Q: What is the target?

A: It is a DUF306 domain-containing protein from Bacteroidota, or possibly one domain of it. The binder is a 65-residue minibinder.

Q: The target sequence is: MINRFLLIFALVTFFCCQKEDFQNNLAETILGNWNIEEGGNFFFEKDSFSASLGCNTFFGEIKITDETINFYLIASTKIGCNDQLRQLEEQFVLLLENSTLIFNIDENLAKLYNSERELIFTLYRK

The starting binder is: DEVVVEFEFTNGIEVVVRRRGKLYEIVLSRDGKELFKVRFYIEPGSDREYWEAVRRALRRYLRRQ

Computed backbone of the complex, before any changes:
């Protein structure tokens, strides 16, 4: 009787752990290095990010919840860039500042949308 | 003193990291007014490591608020 209860308890515990791993891994799927389709890169960690479009490096605080990324406290280096890169960097900040992006990942492809369901970034895993 | 890196936050906080010999100093400011300062001796090897040091300094500043 005791052995039967221990076996059933162990099986239930093992099964629950496996389900939580599958369900809780969604936020982890965005972590790591990504190339931006139009040029540049993102690096995502649990609570911060970095990015570059070829001139300055951007850094910031983020919060990843399920398939959503909230961006906070964005900073950049202050390197002088040509006019084209400066404009791209300004637009990049406007897209991220105080924003929420929703990501959809299929293996090595990530698509990031704004709250209005507009596609903002297409990313390829490095 | 040598300025080794500068960051600018979108919330208006500016960061200057200065080096004097082996001493590094992070200064947080807004509108030219110093908000917070920390010093350390371990040389960062990349912009990412500078960011991590700045991030720790910002967290210490915000905890005092």

Where do they meet?

A: Mainly on the target's strands. The binder's first strand pairs with the target's I74 and S76, while its helix lies over the target's F59, near the acidic E45, D47 and E61. All structures and outcomes here are computed predictions, untested by experiment.

Q: Describe the change in predicted affinity resulting from I26L and L62R in the binder.

A: Predicted affinity holds about steady. Position 26, in the third strand, makes no lasting contact either way. On the helix, R62 gains a salt bridge to the target's E61, but the binder's R59 loses its own, and its R55 loses a backbone hydrogen bond to the target's D47. The gain and losses may cancel. The starting binder remains the best design so far.

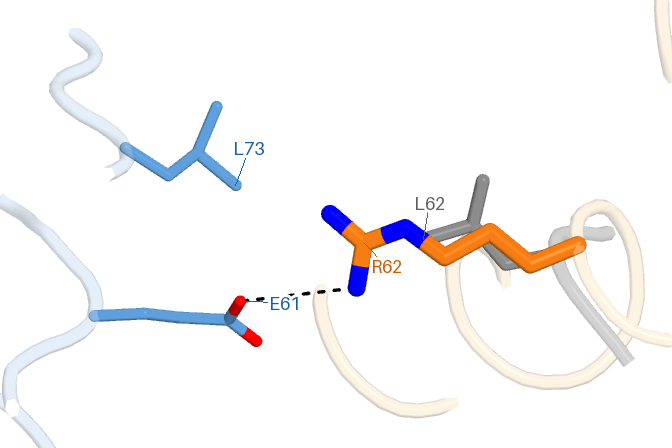
L62R near the target's E61 and L73, with the old side chain gray, the new one orange and target residues blue. These views use one predicted model apiece and draw its polar contacts as dashes; only those that persist from model to model count as bonds in the text.

Q: Good or bad for binding: K37R with R48K?

A: Good, by prediction, and both carry forward. Position 37, in the fourth strand, stays clear of the target. On the helix, K48 keeps the arginine's salt bridge to the target's E45 but gives up its packing against F43. No new contact explains the improvement.

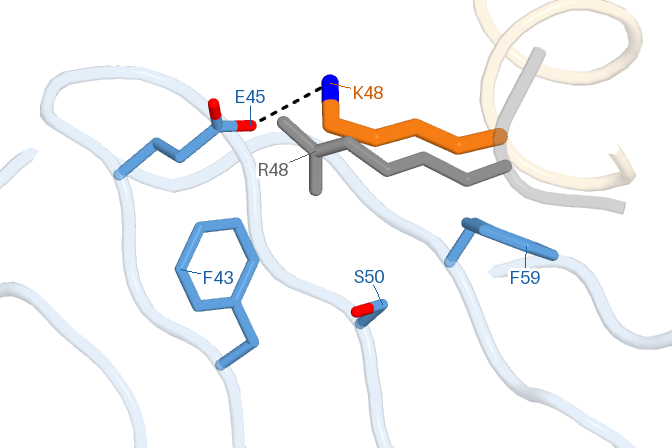
R48K with the target's F43, E45, S50 and F59.

Q: Would F9Y be a gain or a loss for binding to the target?

A: A large predicted loss. This first-strand ring still rests on the target's L73 and A75, but the binder shifts. Despite some new contacts, its F7 leaves the target's T77 and its K48 loses the bridge to E45. The added hydroxyl seems hard to accommodate in this design, and the change is dropped.

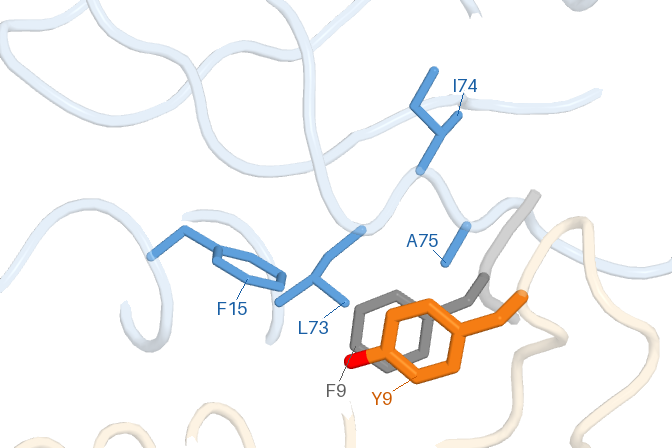
F9Y with the target's F15, L73, I74 and A75.

Q: What happens to predicted affinity with E6D, E8Q and K48D?

A: It falls sharply, and the binder has no reliable placement. Previously, its E6 and E8 lay against the target's K78, and its K48 paired with E45. Shortening one acid, neutralizing another and turning an attraction into a likely repulsion could each contribute.

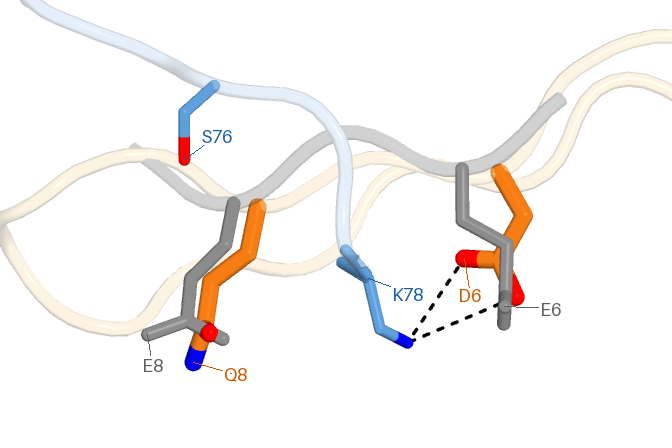
E8Q and E6D near the target's S76 and K78.

Q: Are F9Y, D47P and R56K together good or bad for binding?

A: Good, in the model, and all three join the best design so far. Y9 touches the target's I74 as well as L73 and A75, and the binder's E6 forms a salt bridge with K78. On the helix, the old aspartate only grazed the target's F59, and neither P47 nor K56 holds a contact. Since F9Y alone fares poorly, one or both helix changes apparently alter how the tyrosine fits.

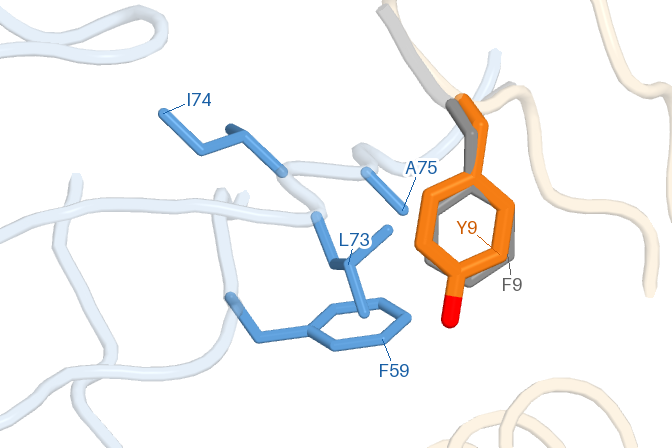
F9Y with the target's F59, L73, I74 and A75.

Q: Would E6A with E8D be a gain or a loss?

A: A large loss is predicted. The binder's position 6 gives up its bridge to the target's K78, and position 8 its backbone pairing with S76. The binder's V5 and F7 now pair with K78 and S76, and F7 leaves the target's F59. The strand appears to slip out of register, perhaps because alanine and aspartate suit strands less well than glutamate.

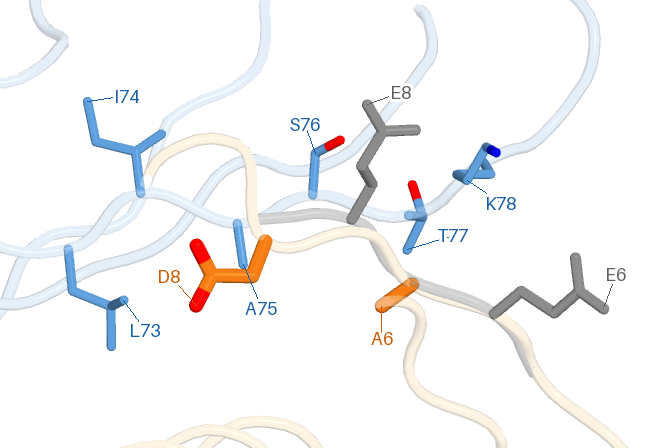
E8D and E6A beside the target's L73 through K78.

Q: Describe how predicted affinity responds to E6Y and E14Q.

A: It falls. Both binder glutamates, on neighboring strands, formed salt bridges with the target's K78. Y6 only packs against that lysine, and Q14 loses touch with it. This suggests that K78 prefers acidic partners, though the two changes cannot be separated.

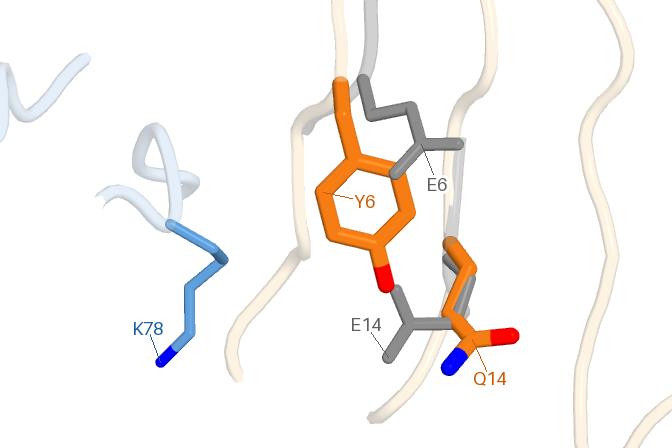
E6Y and E14Q near the target's K78.

Q: Good or bad for binding: F7V?

A: Very bad, by prediction, with no dependable bound arrangement. The phenylalanine reached from the binder's first strand to the target's F59, S76 and T77. Valine is hydrophobic and suits strands, but is probably too small to fill that space.

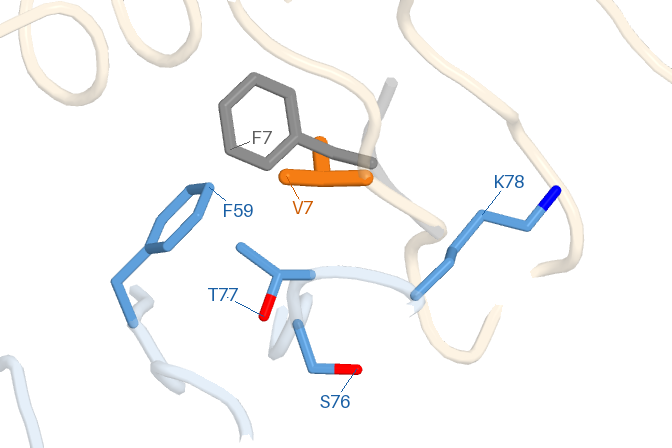
F7V with the target's F59, S76, T77 and K78.

Q: Would R55I be a gain or a loss for binding?

A: A large computed loss. From the helix, the arginine bridged to the target's D47 and E61 and lay against F59. Isoleucine cannot pair with acids, and the binder moves, bringing I55 against the target's L11 and F15, in its hydrophobic N-terminal stretch. The arginine likely helps hold the helix at the site.

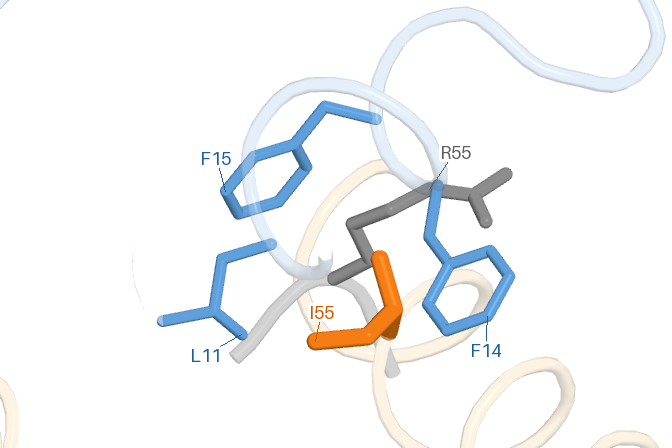
R55I with the target's L11, F14 and F15.

Q: How do W51L and L62M affect predicted affinity?

A: It drops steeply. The binder's W51 covered the target's S50, T57 and F59, whereas leucine reaches only F59. Farther along the helix, L62 touched the target's L73, and methionine does not. The first strand also loses some packing. Reduced surface coverage is a plausible cause, with either change contributing.

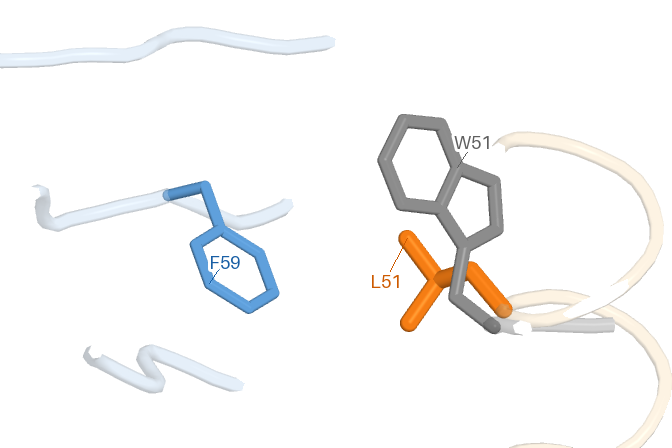
W51L beside the target's F59.

Q: Good or bad: F7E, Y9N and R55W?

A: Very bad in the prediction, which finds no convincing placement. Polar side chains replace the rings that lay on the target's F59 and L73, and tryptophan removes the charge that paired with its D47 and E61. Any of these could undo the interface.

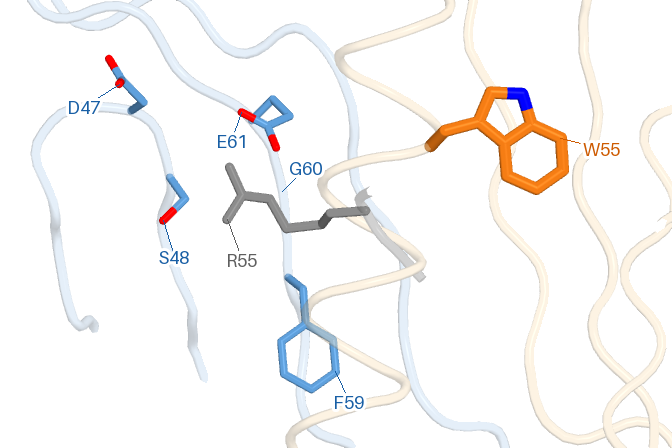
R55W with the target's D47, S48, F59, G60 and E61.

Q: Would F7Q, E8H and T10N be a gain or a loss?

A: A large predicted loss, leaving the binder's position uncertain. Its F7 packed on the target's F59, its E8 paired with S76, and its T10, in the following loop, hydrogen-bonded to I74 and touched V93. Backbone bonds can survive substitution, but they probably need support from the side chains removed here.

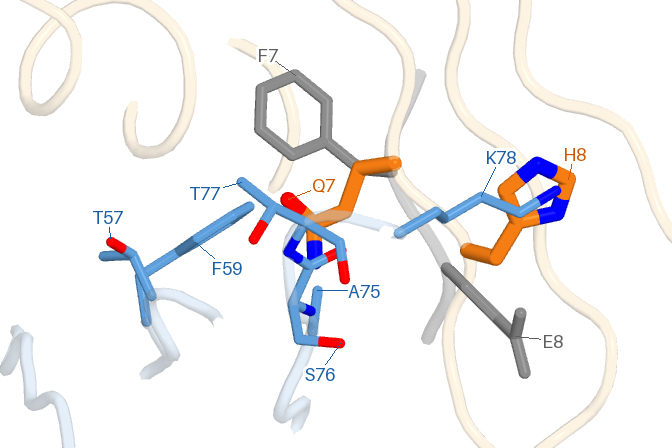
F7Q and E8H with the target's T57, F59 and A75 through K78.

Q: Describe the change in predicted affinity resulting from Y9F.

A: Predicted affinity falls sharply. Phenylalanine touches the same target residues, L73, I74 and A75, so its own contacts do not explain this. Elsewhere, the binder's E6 loses its bridge to the target's K78, and its W51 leaves S50 and T57 for G60. The preferred ring evidently depends on the rest of the binder: phenylalanine before D47P and R56K, tyrosine after.

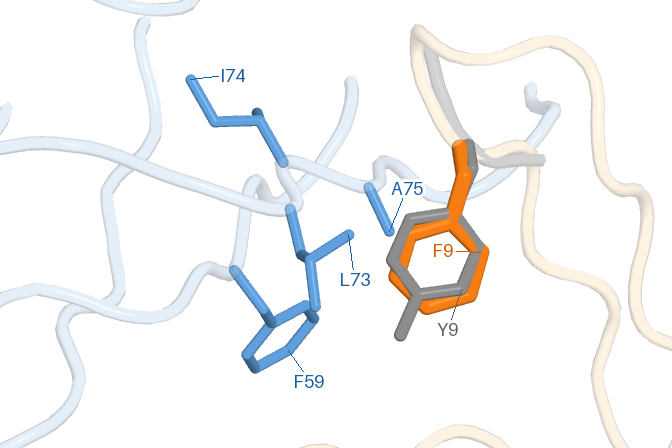
Y9F with the target's F59, L73, I74 and A75.

Q: Are E8M, Y9M and R55H good or bad for binding?

A: They are predicted to be very bad. Both methionines keep their predecessors' contacts along the target's strand. H55 lies on the target's F59 and G60 but forms neither salt bridge to D47 and E61. Histidine is shorter and mostly uncharged, which may account for the drop, although the methionines also remove a charge and a ring.

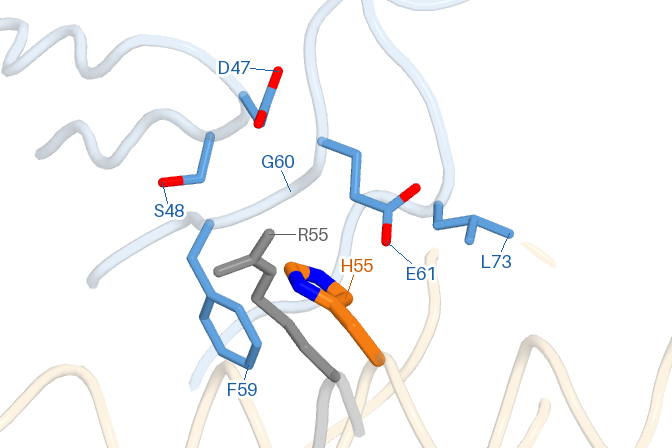
R55H with the target's D47, S48, F59, G60, E61 and L73.

Q: Would Y9L be a gain or a loss?

A: A large loss in the model, and the binder no longer settles reliably. Leucine is hydrophobic, but lacks the flat ring that lay across the target's L73, I74 and A75. Shape seems to matter here as well as hydrophobicity.

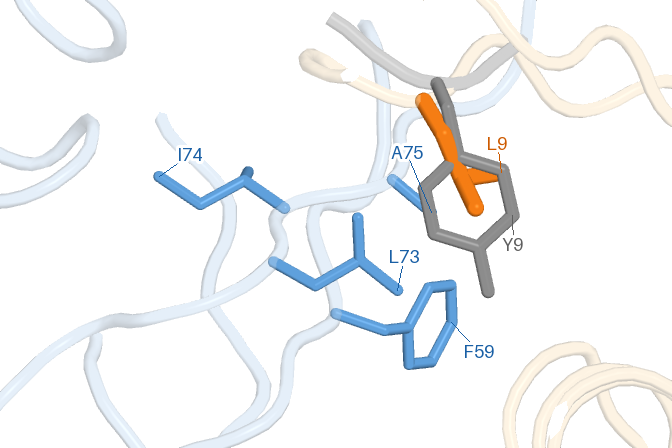
Y9L with the target's F59, L73, I74 and A75.

Q: What do W51Y, R55I and L58A do to predicted affinity?

A: They lower it greatly. These helix positions touched the target's F59, its acidic pair D47 and E61, and its L73, respectively. None of the replacements keeps a lasting contact, and the binder shifts. Its R63 finds the target's E61, apparently too little compensation. R55I alone is already costly, so the other two cannot be judged.

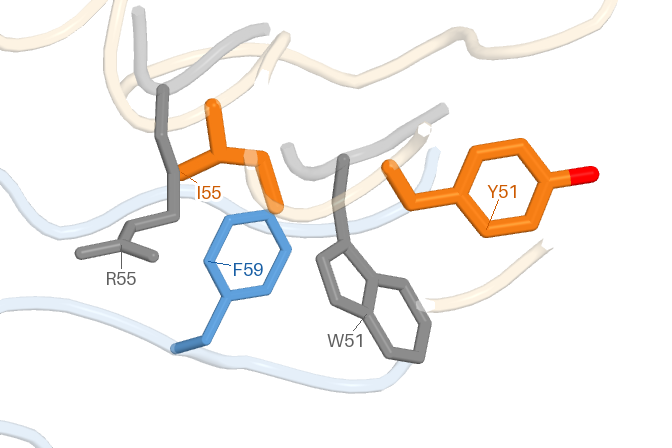
W51Y and R55I near the target's F59.

Q: Good or bad for binding: E6D with Y9M?

A: Very bad, as modelled, with no trustworthy placement. Aspartate keeps the negative charge but has less reach toward the target's K78, while methionine puts a flexible chain where a ring covered L73 through A75. Either could be responsible.

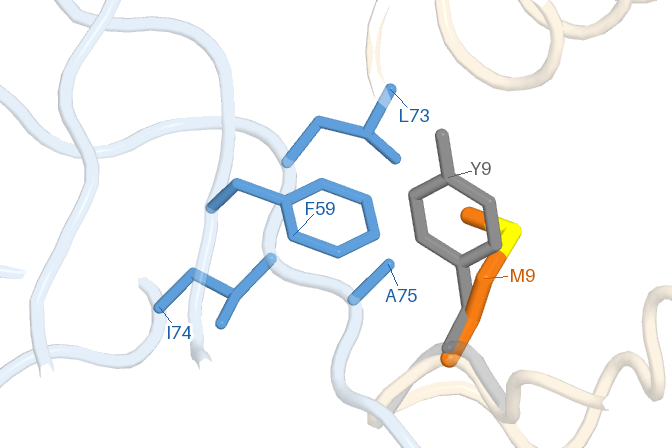
Y9M with the target's F59, L73, I74 and A75.

Q: Would Y9R, K48L and R55F be a gain or a loss?

A: A large predicted loss, again without a well-defined complex. Arginine brings a charge to the target's hydrophobic L73 and A75, while the helix loses positive charges that paired with its E45, D47 and E61. All three look mismatched to their surroundings.

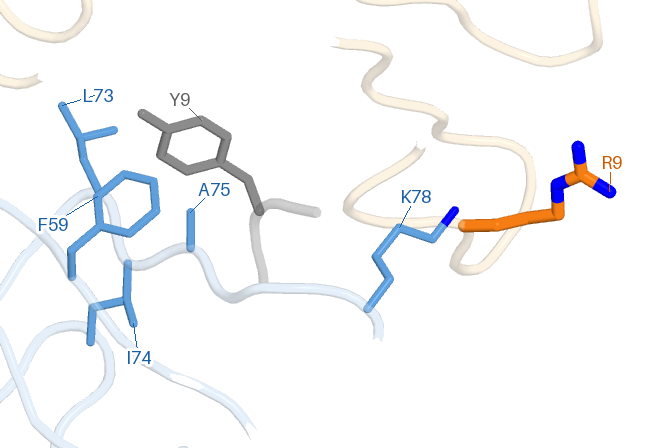
Y9R with the target's F59, L73, I74, A75 and K78.

Q: Describe the change in predicted affinity resulting from E25T.

A: Predicted affinity rises, and the change is kept. Neither residue at this third-strand position holds a target contact. Elsewhere, the binder's K48 gains packing on the target's F59, its W51 trades S50 and T57 for S48, and its E6 packs on K78 without the salt bridge. These shifts offer no clear explanation. Threonine favors strands, so it may steady the binder's sheet.

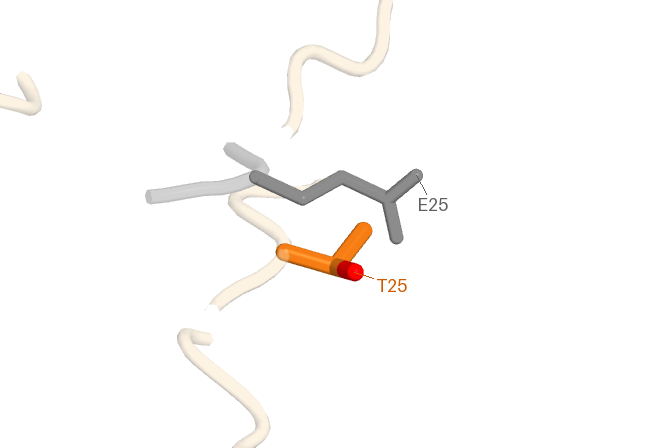
E25T, with no target residue close enough to be drawn.

Q: Which design is best overall?

A: That one, carrying F9Y, E25T, K37R, D47P, R48K and R56K. It is predicted to bind far better than the starting binder, and its modelled interface is confident.

Its sequence is: DEVVVEFEYTNGIEVVVRRRGKLYTIVLSRDGKELFRVRFYIEPGSPKEYWEAVRKALRRYLRRQ

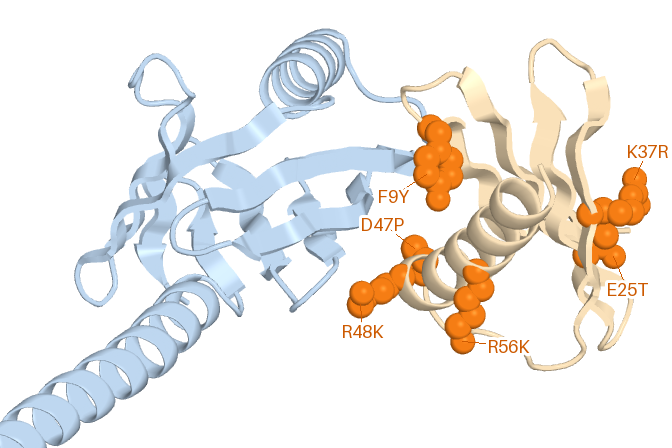
The final complex, with the target pale blue, the binder pale orange and side chains that differ from the start as orange spheres.

Q: What does this target want from a binder?

A: The predictions favor an edge strand whose backbone pairs with the target's S76 and I74 through the binder's E8 and T10. That strand needs phenylalanine at 7, against the target's F59 and T77, and an aromatic ring at 9, over L73 through A75. Tyrosine is preferred there once the binder has P47 and K56. Glutamates near the target's K78 also appear useful.

On the binder's helix, the predictions favor arginine at 55 for the target's D47 and E61, supported by positive charges at 48 and 59. W51 covers the target's F59 and L58 meets its L73, though neither is changed in isolation.

They argue against shrinking the rings or swapping them for charged side chains, stripping positive charge from the helix, and changing the first strand in ways that disturb its register.